Researcher: The target is a DUF6916 domain-containing protein from Chloracidobacterium sp.

Target sequence: MDEVNTNLPTLDDFSGQLNSKFHIASETQPSFDAELVEVEQTISNSVQMSFSLIFRAPADTPPAQSLYNVAHPVLGEMLIFLVPIKMNDQGLFFEAVFNKLLLK

Starting minibinder: NVAELIKYLFEIIKDLLEEVRKASERGRRKLLREIGSLLQTIVELMEKDPKNNEEIKKEYKKAQKEFEEVWEEAFGEFIKERRRKRQ

In silico complex, binder last:
């Protein structure tokens, strides 16, 4: 297992926590819990790897894009820029997109 | 160095934000997704450079505010329609 020396978990780390609950907070808005419902690798080549996460929050969550403090009992604390992308009867869905530069 | 890379990424973000204002609806969503990923990349770079300068933090907040304005134009009606529908 490659040890990732970053403040952000890897794609594999997130995949291992699919369907688990993350605590999401910011300084300007009420905190809430959201479930990680999708992890998708979108780009992979010799220069770049990209993946996205979809979190489902309660439908009454304010639909605000922001840099959130995200906490998970296994993955620890991280800073994630989340953008609301849809809302339906199941909840309010946020997306995070990550790009990892593999080479300079 | 890291600070120069961050400044370059901010310039790309500014250019993309201008493109969002000119783009079709479909184009706006794609551009906003890319901008969001760049903002995430900047956060990751800032975390690797402890005691980073306040200028970069101020620039990030400015970019985030501009993103919010453009995002509301591109997605705000969709979110409002969902809430009006039945709630």

Modeller: All structures and outcomes here come from prediction rather than measurement, and real binding may differ.

Researcher: The first round is L39M/Q40W/Y60W. On the binder's second helix, Leu39 touches target Phe81, while Gln40 hydrogen-bonds to the backbone of target Leu79 and Phe81 and touches Phe98. Tyr60, on the third helix, meets target Leu67. What happens?

Modeller: It ranks far lower than the start. All three new side chains touch target Phe81, and Trp40 also reaches Leu8 and Phe98, but the backbone bonds vanish. The binder shifts, pulling its Val43 off target Leu67 and Leu79. The lost bonds and added bulk may both contribute.

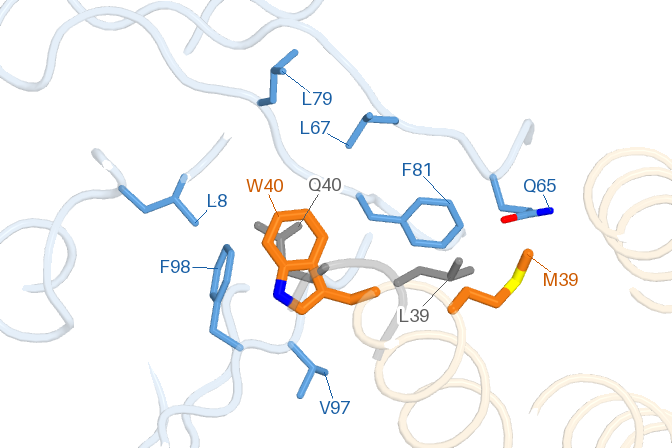
Q40W and L39M near target Leu8, Phe81 and Phe98, with old side chains gray, new ones orange and target residues blue. Throughout, dashed lines are the polar contacts of just the one model drawn; the text follows the consensus of the predictions, so the two can differ.

Researcher: And R33K/F67M/F78M? Binder Arg33 forms a salt bridge with target Glu95 and touches Val97. Binder Phe67 lies against target Gln65, Phe81 and Val83, and binder Phe78 grazes target Lys86 and Met87.

Modeller: That also ranks far lower. Lys33 keeps the bridge and Met78 touches target Lys86, but Met67 loses target Val83. Giving up aromatic rings may loosen the fit, though no swap is isolated.

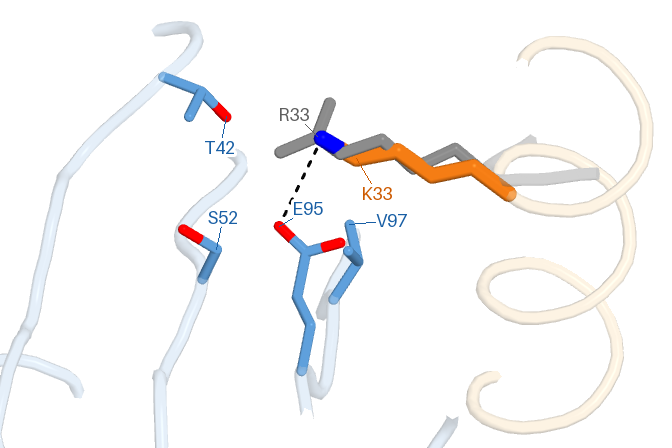
R33K beside target Glu95 and Val97.

Researcher: What about S37R/F78Y/I79L? Besides Phe78, this changes binder Ser37, which touches target Val97 and hydrogen-bonds to Asn99, and binder Ile79, which touches target Pro63.

Modeller: The design ranks far lower, and the model cannot place it reliably. Arginine may be too long for the serine's space, but the other swaps could contribute.

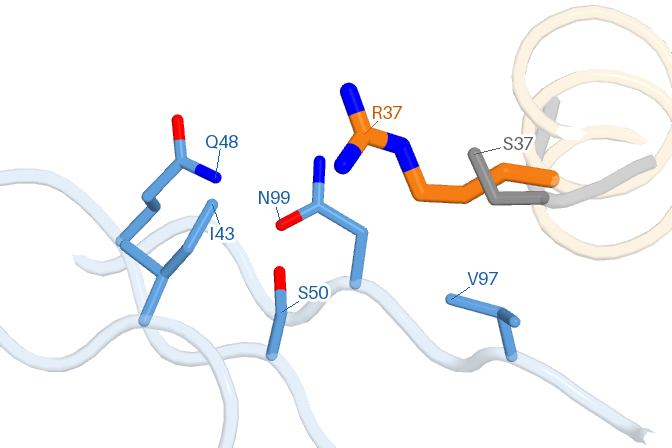
S37R near target Val97 and Asn99.

Researcher: Next is W71V alone. This third-helix tryptophan spans target Gln65, Val83 and Pro84.

Modeller: It ranks far lower, with no dependable binding position. Valine is also hydrophobic, but probably too small to cover the same surface.

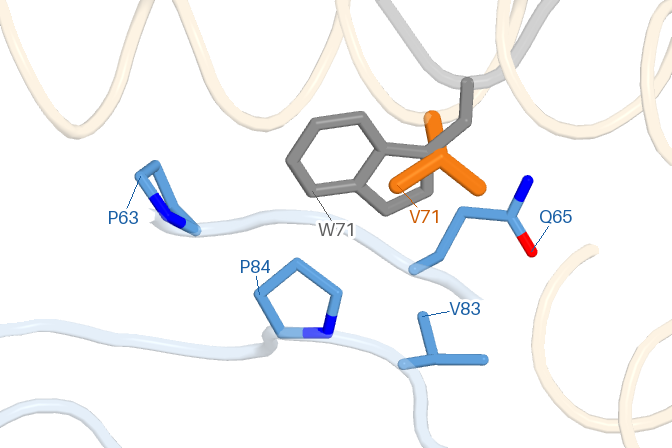
W71V with target Gln65, Val83 and Pro84.

Researcher: How does Q40W fare by itself, replacing the glutamine bonded to the target's backbone?

Modeller: Far lower again in rank, and its placement is uncertain. Glutamine's amide can both donate and accept hydrogen bonds along a strand, which tryptophan cannot reproduce.

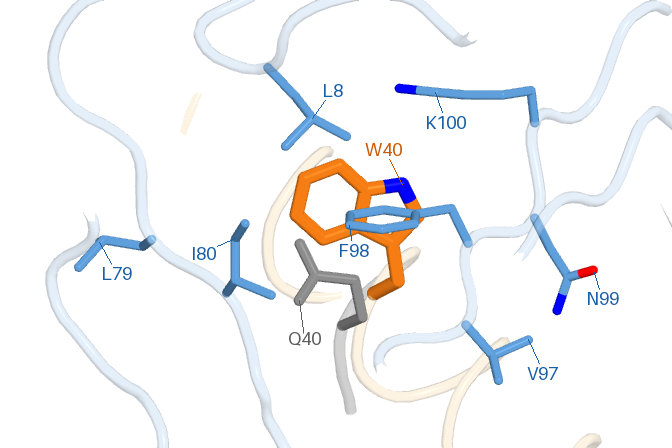
Q40W laid onto the earlier design's pose, near target Leu79 and Phe98.

Researcher: And Q40M, at that same site beside target Leu79 and Phe81?

Modeller: This too ranks far lower, without a clear docking position. Methionine is close to glutamine in size, so the missing amide looks more important than bulk.

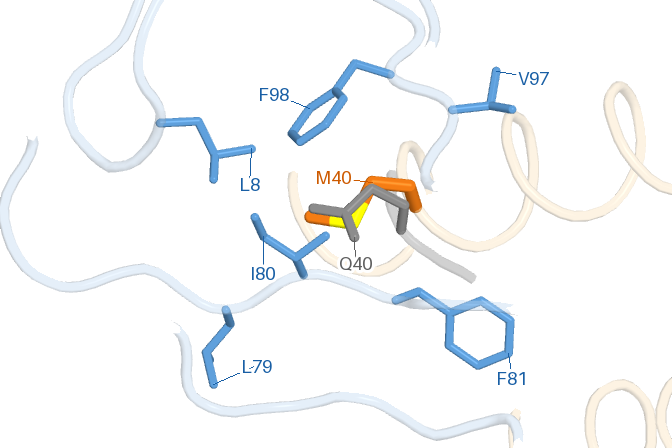
Q40M beside target Leu79, Phe81 and Phe98.

Researcher: Now E47M/Q64L/E68Y. Binder Gln64 touches target Phe81, while binder Glu47 and Glu68 only brush target Leu79 and Gln65, respectively.

Modeller: The trio ranks lower. Leu64 keeps target Phe81, Tyr68 still just skims target Gln65, and Met47 finds no lasting partner. The extra hydrophobic surface seems to buy nothing.

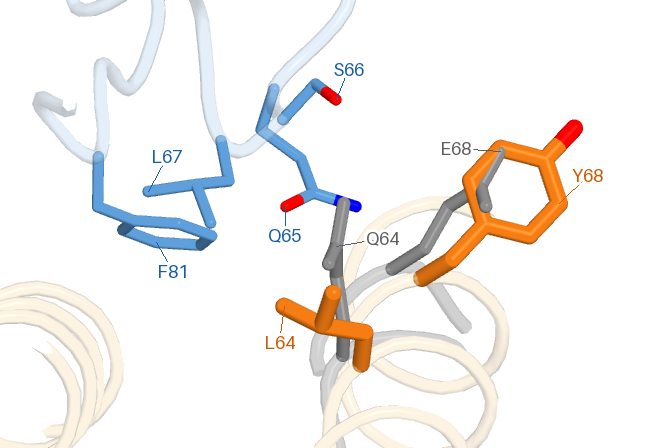
Q64L and E68Y near target Gln65 and Phe81.

Researcher: What does S37F do alone, where serine meets target Val97 and Asn99?

Modeller: It ranks far lower, and the complex becomes uncertain. Both large replacements at this position lose, suggesting limited room, although losing the hydroxyl may also matter.

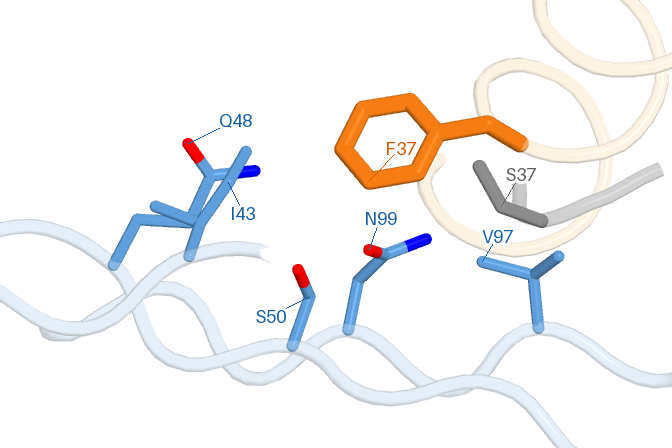
S37F beside target Val97 and Asn99.

Researcher: Then R33Y/Y60F/E68L, changing the binder's contacts with target Glu95 and Val97, Leu67, and Gln65, in that order?

Modeller: That ranks far lower, with no trustworthy arrangement. Tyrosine cannot form Arg33's salt bridge, a plausible cost, but the swaps cannot be separated.

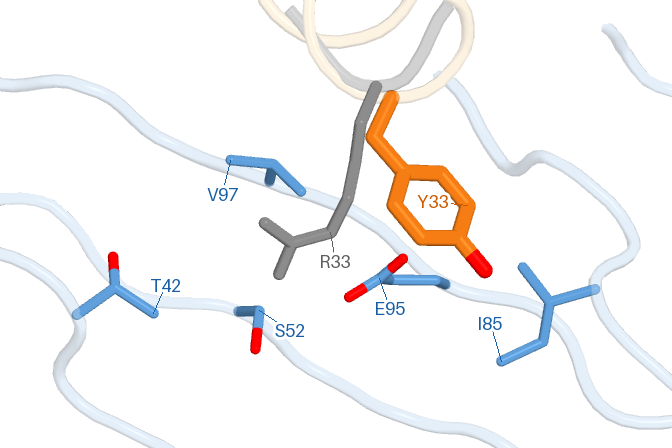
R33Y near target Glu95 and Val97.

Researcher: Consider R82W, late in the third helix. The arginine touches target Met87 and hydrogen-bonds to its backbone.

Modeller: It ranks higher and becomes the running best. Trp82 still touches target Met87, lies along the target loop from Asp60 to Pro63, and hydrogen-bonds to the backbone of Ala59 and Thr61. Binder Phe78 also gains target Ile85. Prolines offer good surfaces for an aromatic ring, which probably explains some of the gain.

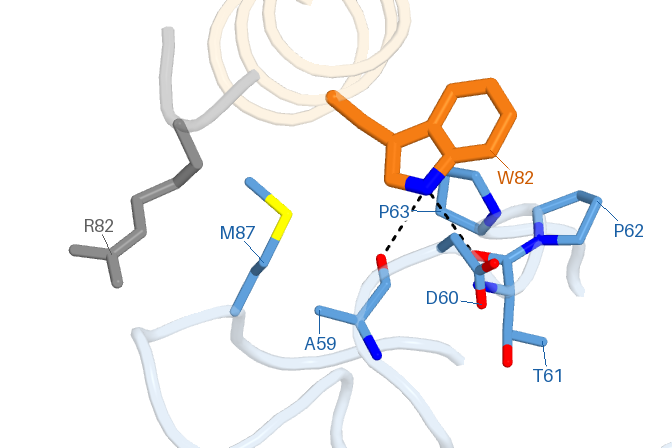
R82W with target Ala59 through Pro63 and Met87, the old binder laid onto the new pose.

Researcher: With Trp82 kept, what about Q40G/Q64N/F78H? Binder Gln40 has its backbone bonds, Gln64 touches target Phe81 and now bonds to Ser66, and binder Phe78 covers target Pro84 through Met87.

Modeller: It ranks far lower than the running best and cannot be docked with confidence. Losing Gln40's amide again may be enough, and glycine also tends to destabilize helices. The other swaps' shares are unknown.

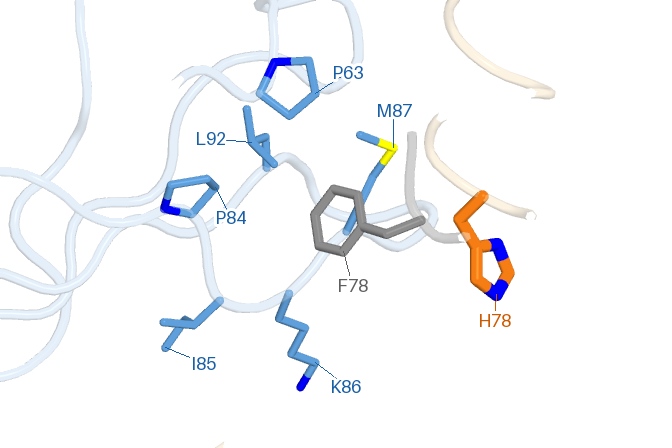
F78H beside target Pro84, Ile85, Lys86 and Met87.

Researcher: And E68S, where the glutamate now rests against target Gln65?

Modeller: It ranks about the same and is not kept. Ser68 hydrogen-bonds to target Gln65 through both side chain and backbone, perhaps merely replacing bonds to water.

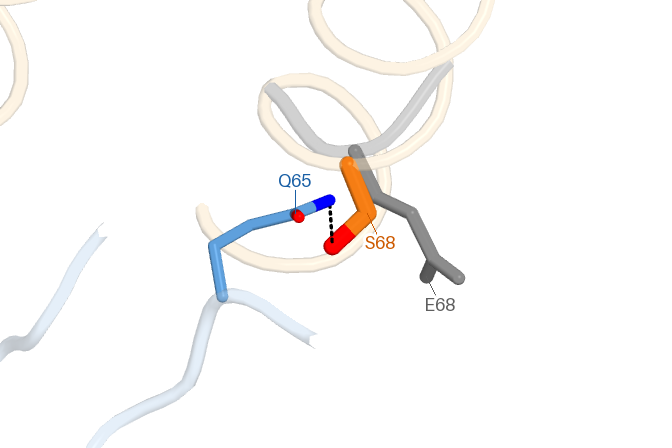
E68S next to target Gln65.

Researcher: How about L39F, at the leucine touching target Phe81?

Modeller: The ranking is essentially unchanged, so Leu39 stays. Phe39 keeps that contact, but binder Trp71 loses target Val83 and binder Phe78 loses target Pro84. Any benefit from the ring may be offset there.

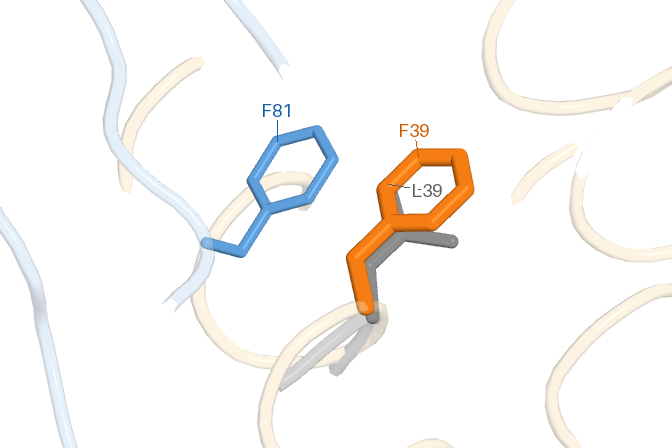
L39F against target Phe81.

Researcher: Next comes V43A/Y60L/E81A. Binder Val43 touches target Leu67 and Leu79, binder Tyr60 shares that Leu67, and binder Glu81 meets target Met87.

Modeller: This ranks far lower. Ala43 retains only target Leu67, which Leu60 hardly reaches, and Ala81 scarcely meets target Met87. Shrinking all three probably leaves gaps.

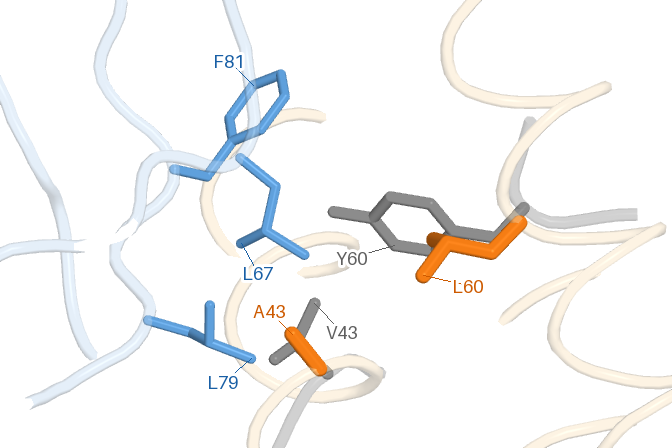
V43A and Y60L near target Leu67, Leu79 and Phe81.

Researcher: What of G36A/E68K/F75Y? Binder Gly36 grazes target Phe81, binder Glu68 touches target Gln65, and binder Phe75 has no consistent partner.

Modeller: Together they rank higher, and all three join the running best. Ala36 sits against target Phe81, Lys68 keeps target Gln65, and Tyr75 brushes target Ile85. Binder Lys85 gains target Met87, while binder Phe78 loses target Ile85. Alanine may fill a small gap and steady the helix, but the credit belongs to the set.

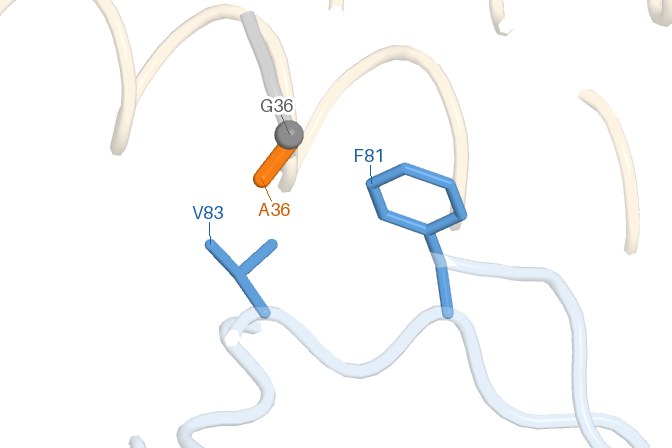
G36A beside target Phe81 and Val83.

Researcher: From there, E44L/K68L/W71M? Binder Glu44 forms a salt bridge with target Lys100, and binder Lys68 touches target Gln65. Binder Trp71 covers target Gln65, Val83 and Pro84, now bonding to the proline's backbone.

Modeller: The result ranks far lower. Leu44 trades the bridge for contact with target Leu8. Leu68 keeps target Gln65, but Met71 loses it, along with the hydrogen bond. Binder Phe78 regains target Ile85 while leaving Lys86, Met87 and Leu92. This fits the earlier sign that tryptophan matters, though the lost bridge could count too.

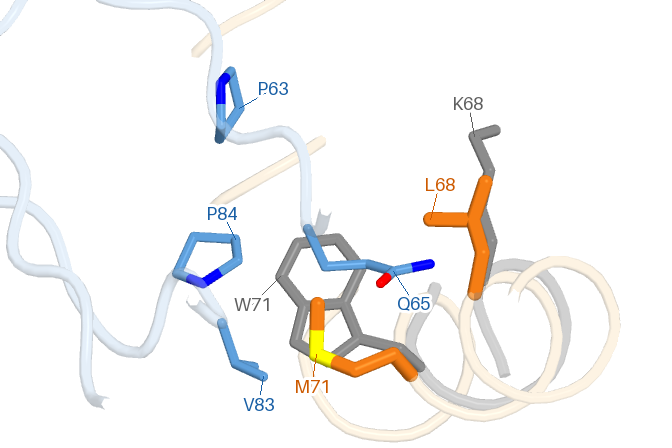
W71M and K68L near target Gln65, Val83 and Pro84.

Researcher: And N1S, at the binder's tip, which makes no regular target contact?

Modeller: It ranks about level and is left out. Ser1 stays clear of the target too, so little change is expected, although binder Glu44 picks up target Leu8.

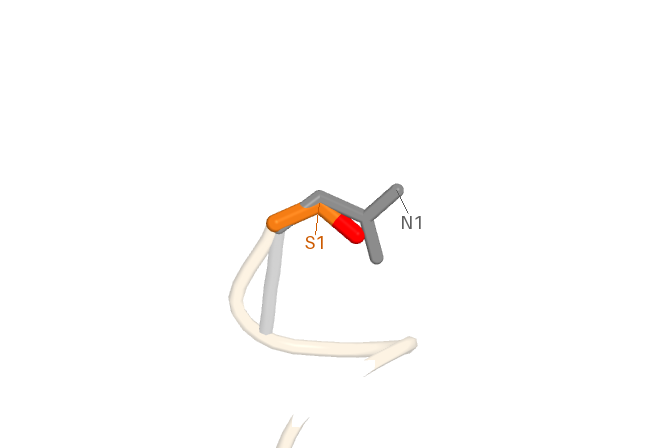
N1S, with no target residue close enough to draw.

Researcher: What happens with E81P, where the third-helix glutamate touches target Met87?

Modeller: It ranks lower. Pro81 has no stable contact, and neighboring Trp82 loses its hydrogen bonds to target Ala59 and Thr61. Proline probably distorts the helix that positions the tryptophan.

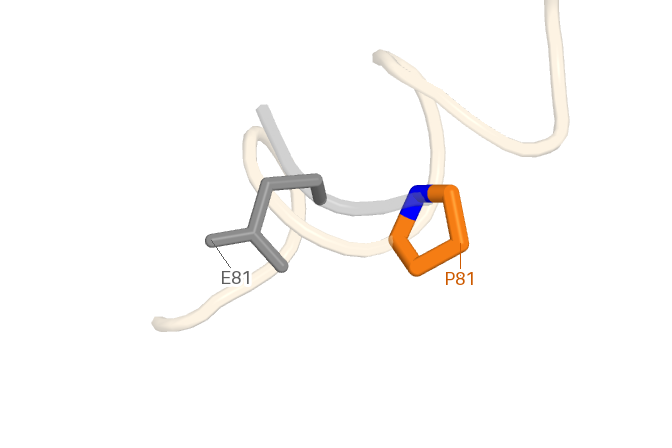
E81P with the old binder laid onto the new pose and no target residue near enough to draw.

Researcher: And R86Y? This arginine near the binder's end hydrogen-bonds to the backbone of target Asp60.

Modeller: It ranks higher and is kept. Tyr86 gives up the bond and rests against target Ala59 and Asp60. Binder Trp71 gains target Pro63, and binder Phe78 recovers target Ile85. A second ring on this loop may seat the helix more snugly.

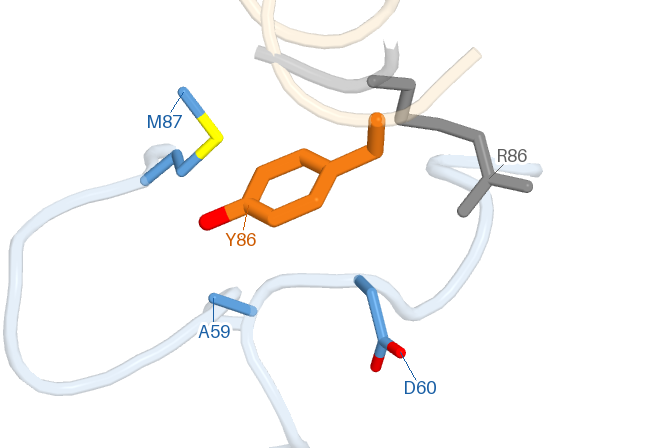
R86Y beside target Ala59, Asp60 and Met87.

Researcher: Which design is best overall?

Modeller: The one carrying G36A/E68K/F75Y/R82W/R86Y, which ranks far higher than the start and has a confidently predicted interface.

Final sequence: NVAELIKYLFEIIKDLLEEVRKASERGRRKLLREIASLLQTIVELMEKDPKNNEEIKKEYKKAQKEFKEVWEEAYGEFIKEWRRKYQ

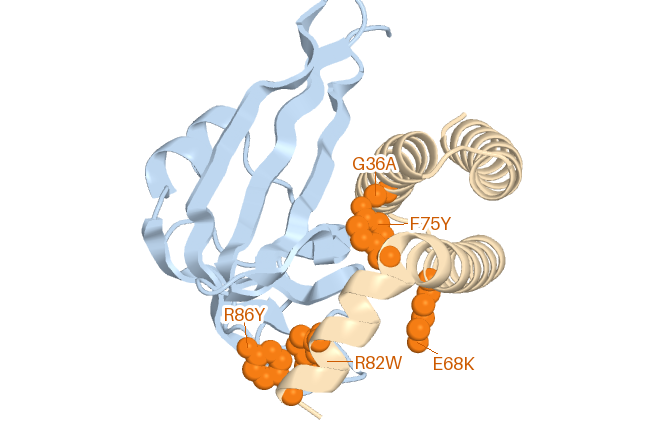
The whole final complex, with the target pale blue, the binder pale orange and side chains that differ from the start as orange spheres.

Researcher: So what does this target want from a binder?

Modeller: On the binder's second helix, the predictions favor Gln40 bonded to the target's strand backbone, a small residue at 37, and hydrophobic cover for target Leu67, Leu79 and Phe81 from Ala36, Leu39 and Val43. Binder Arg33 and Glu44 pair with target Glu95 and Lys100, though neither is changed alone.

On the third helix they favor aromatics, most clearly Trp71 over target Val83 and Pro84, and Trp82 and Tyr86 along the target loop from Ala59 to Pro63. Binder Tyr60, Phe67 and Phe78 also look worth keeping, on evidence from combined swaps, while position 68 accepts several polar residues. They disfavor replacing Gln40, adding bulk at 37, shrinking Trp71 and putting proline at 81.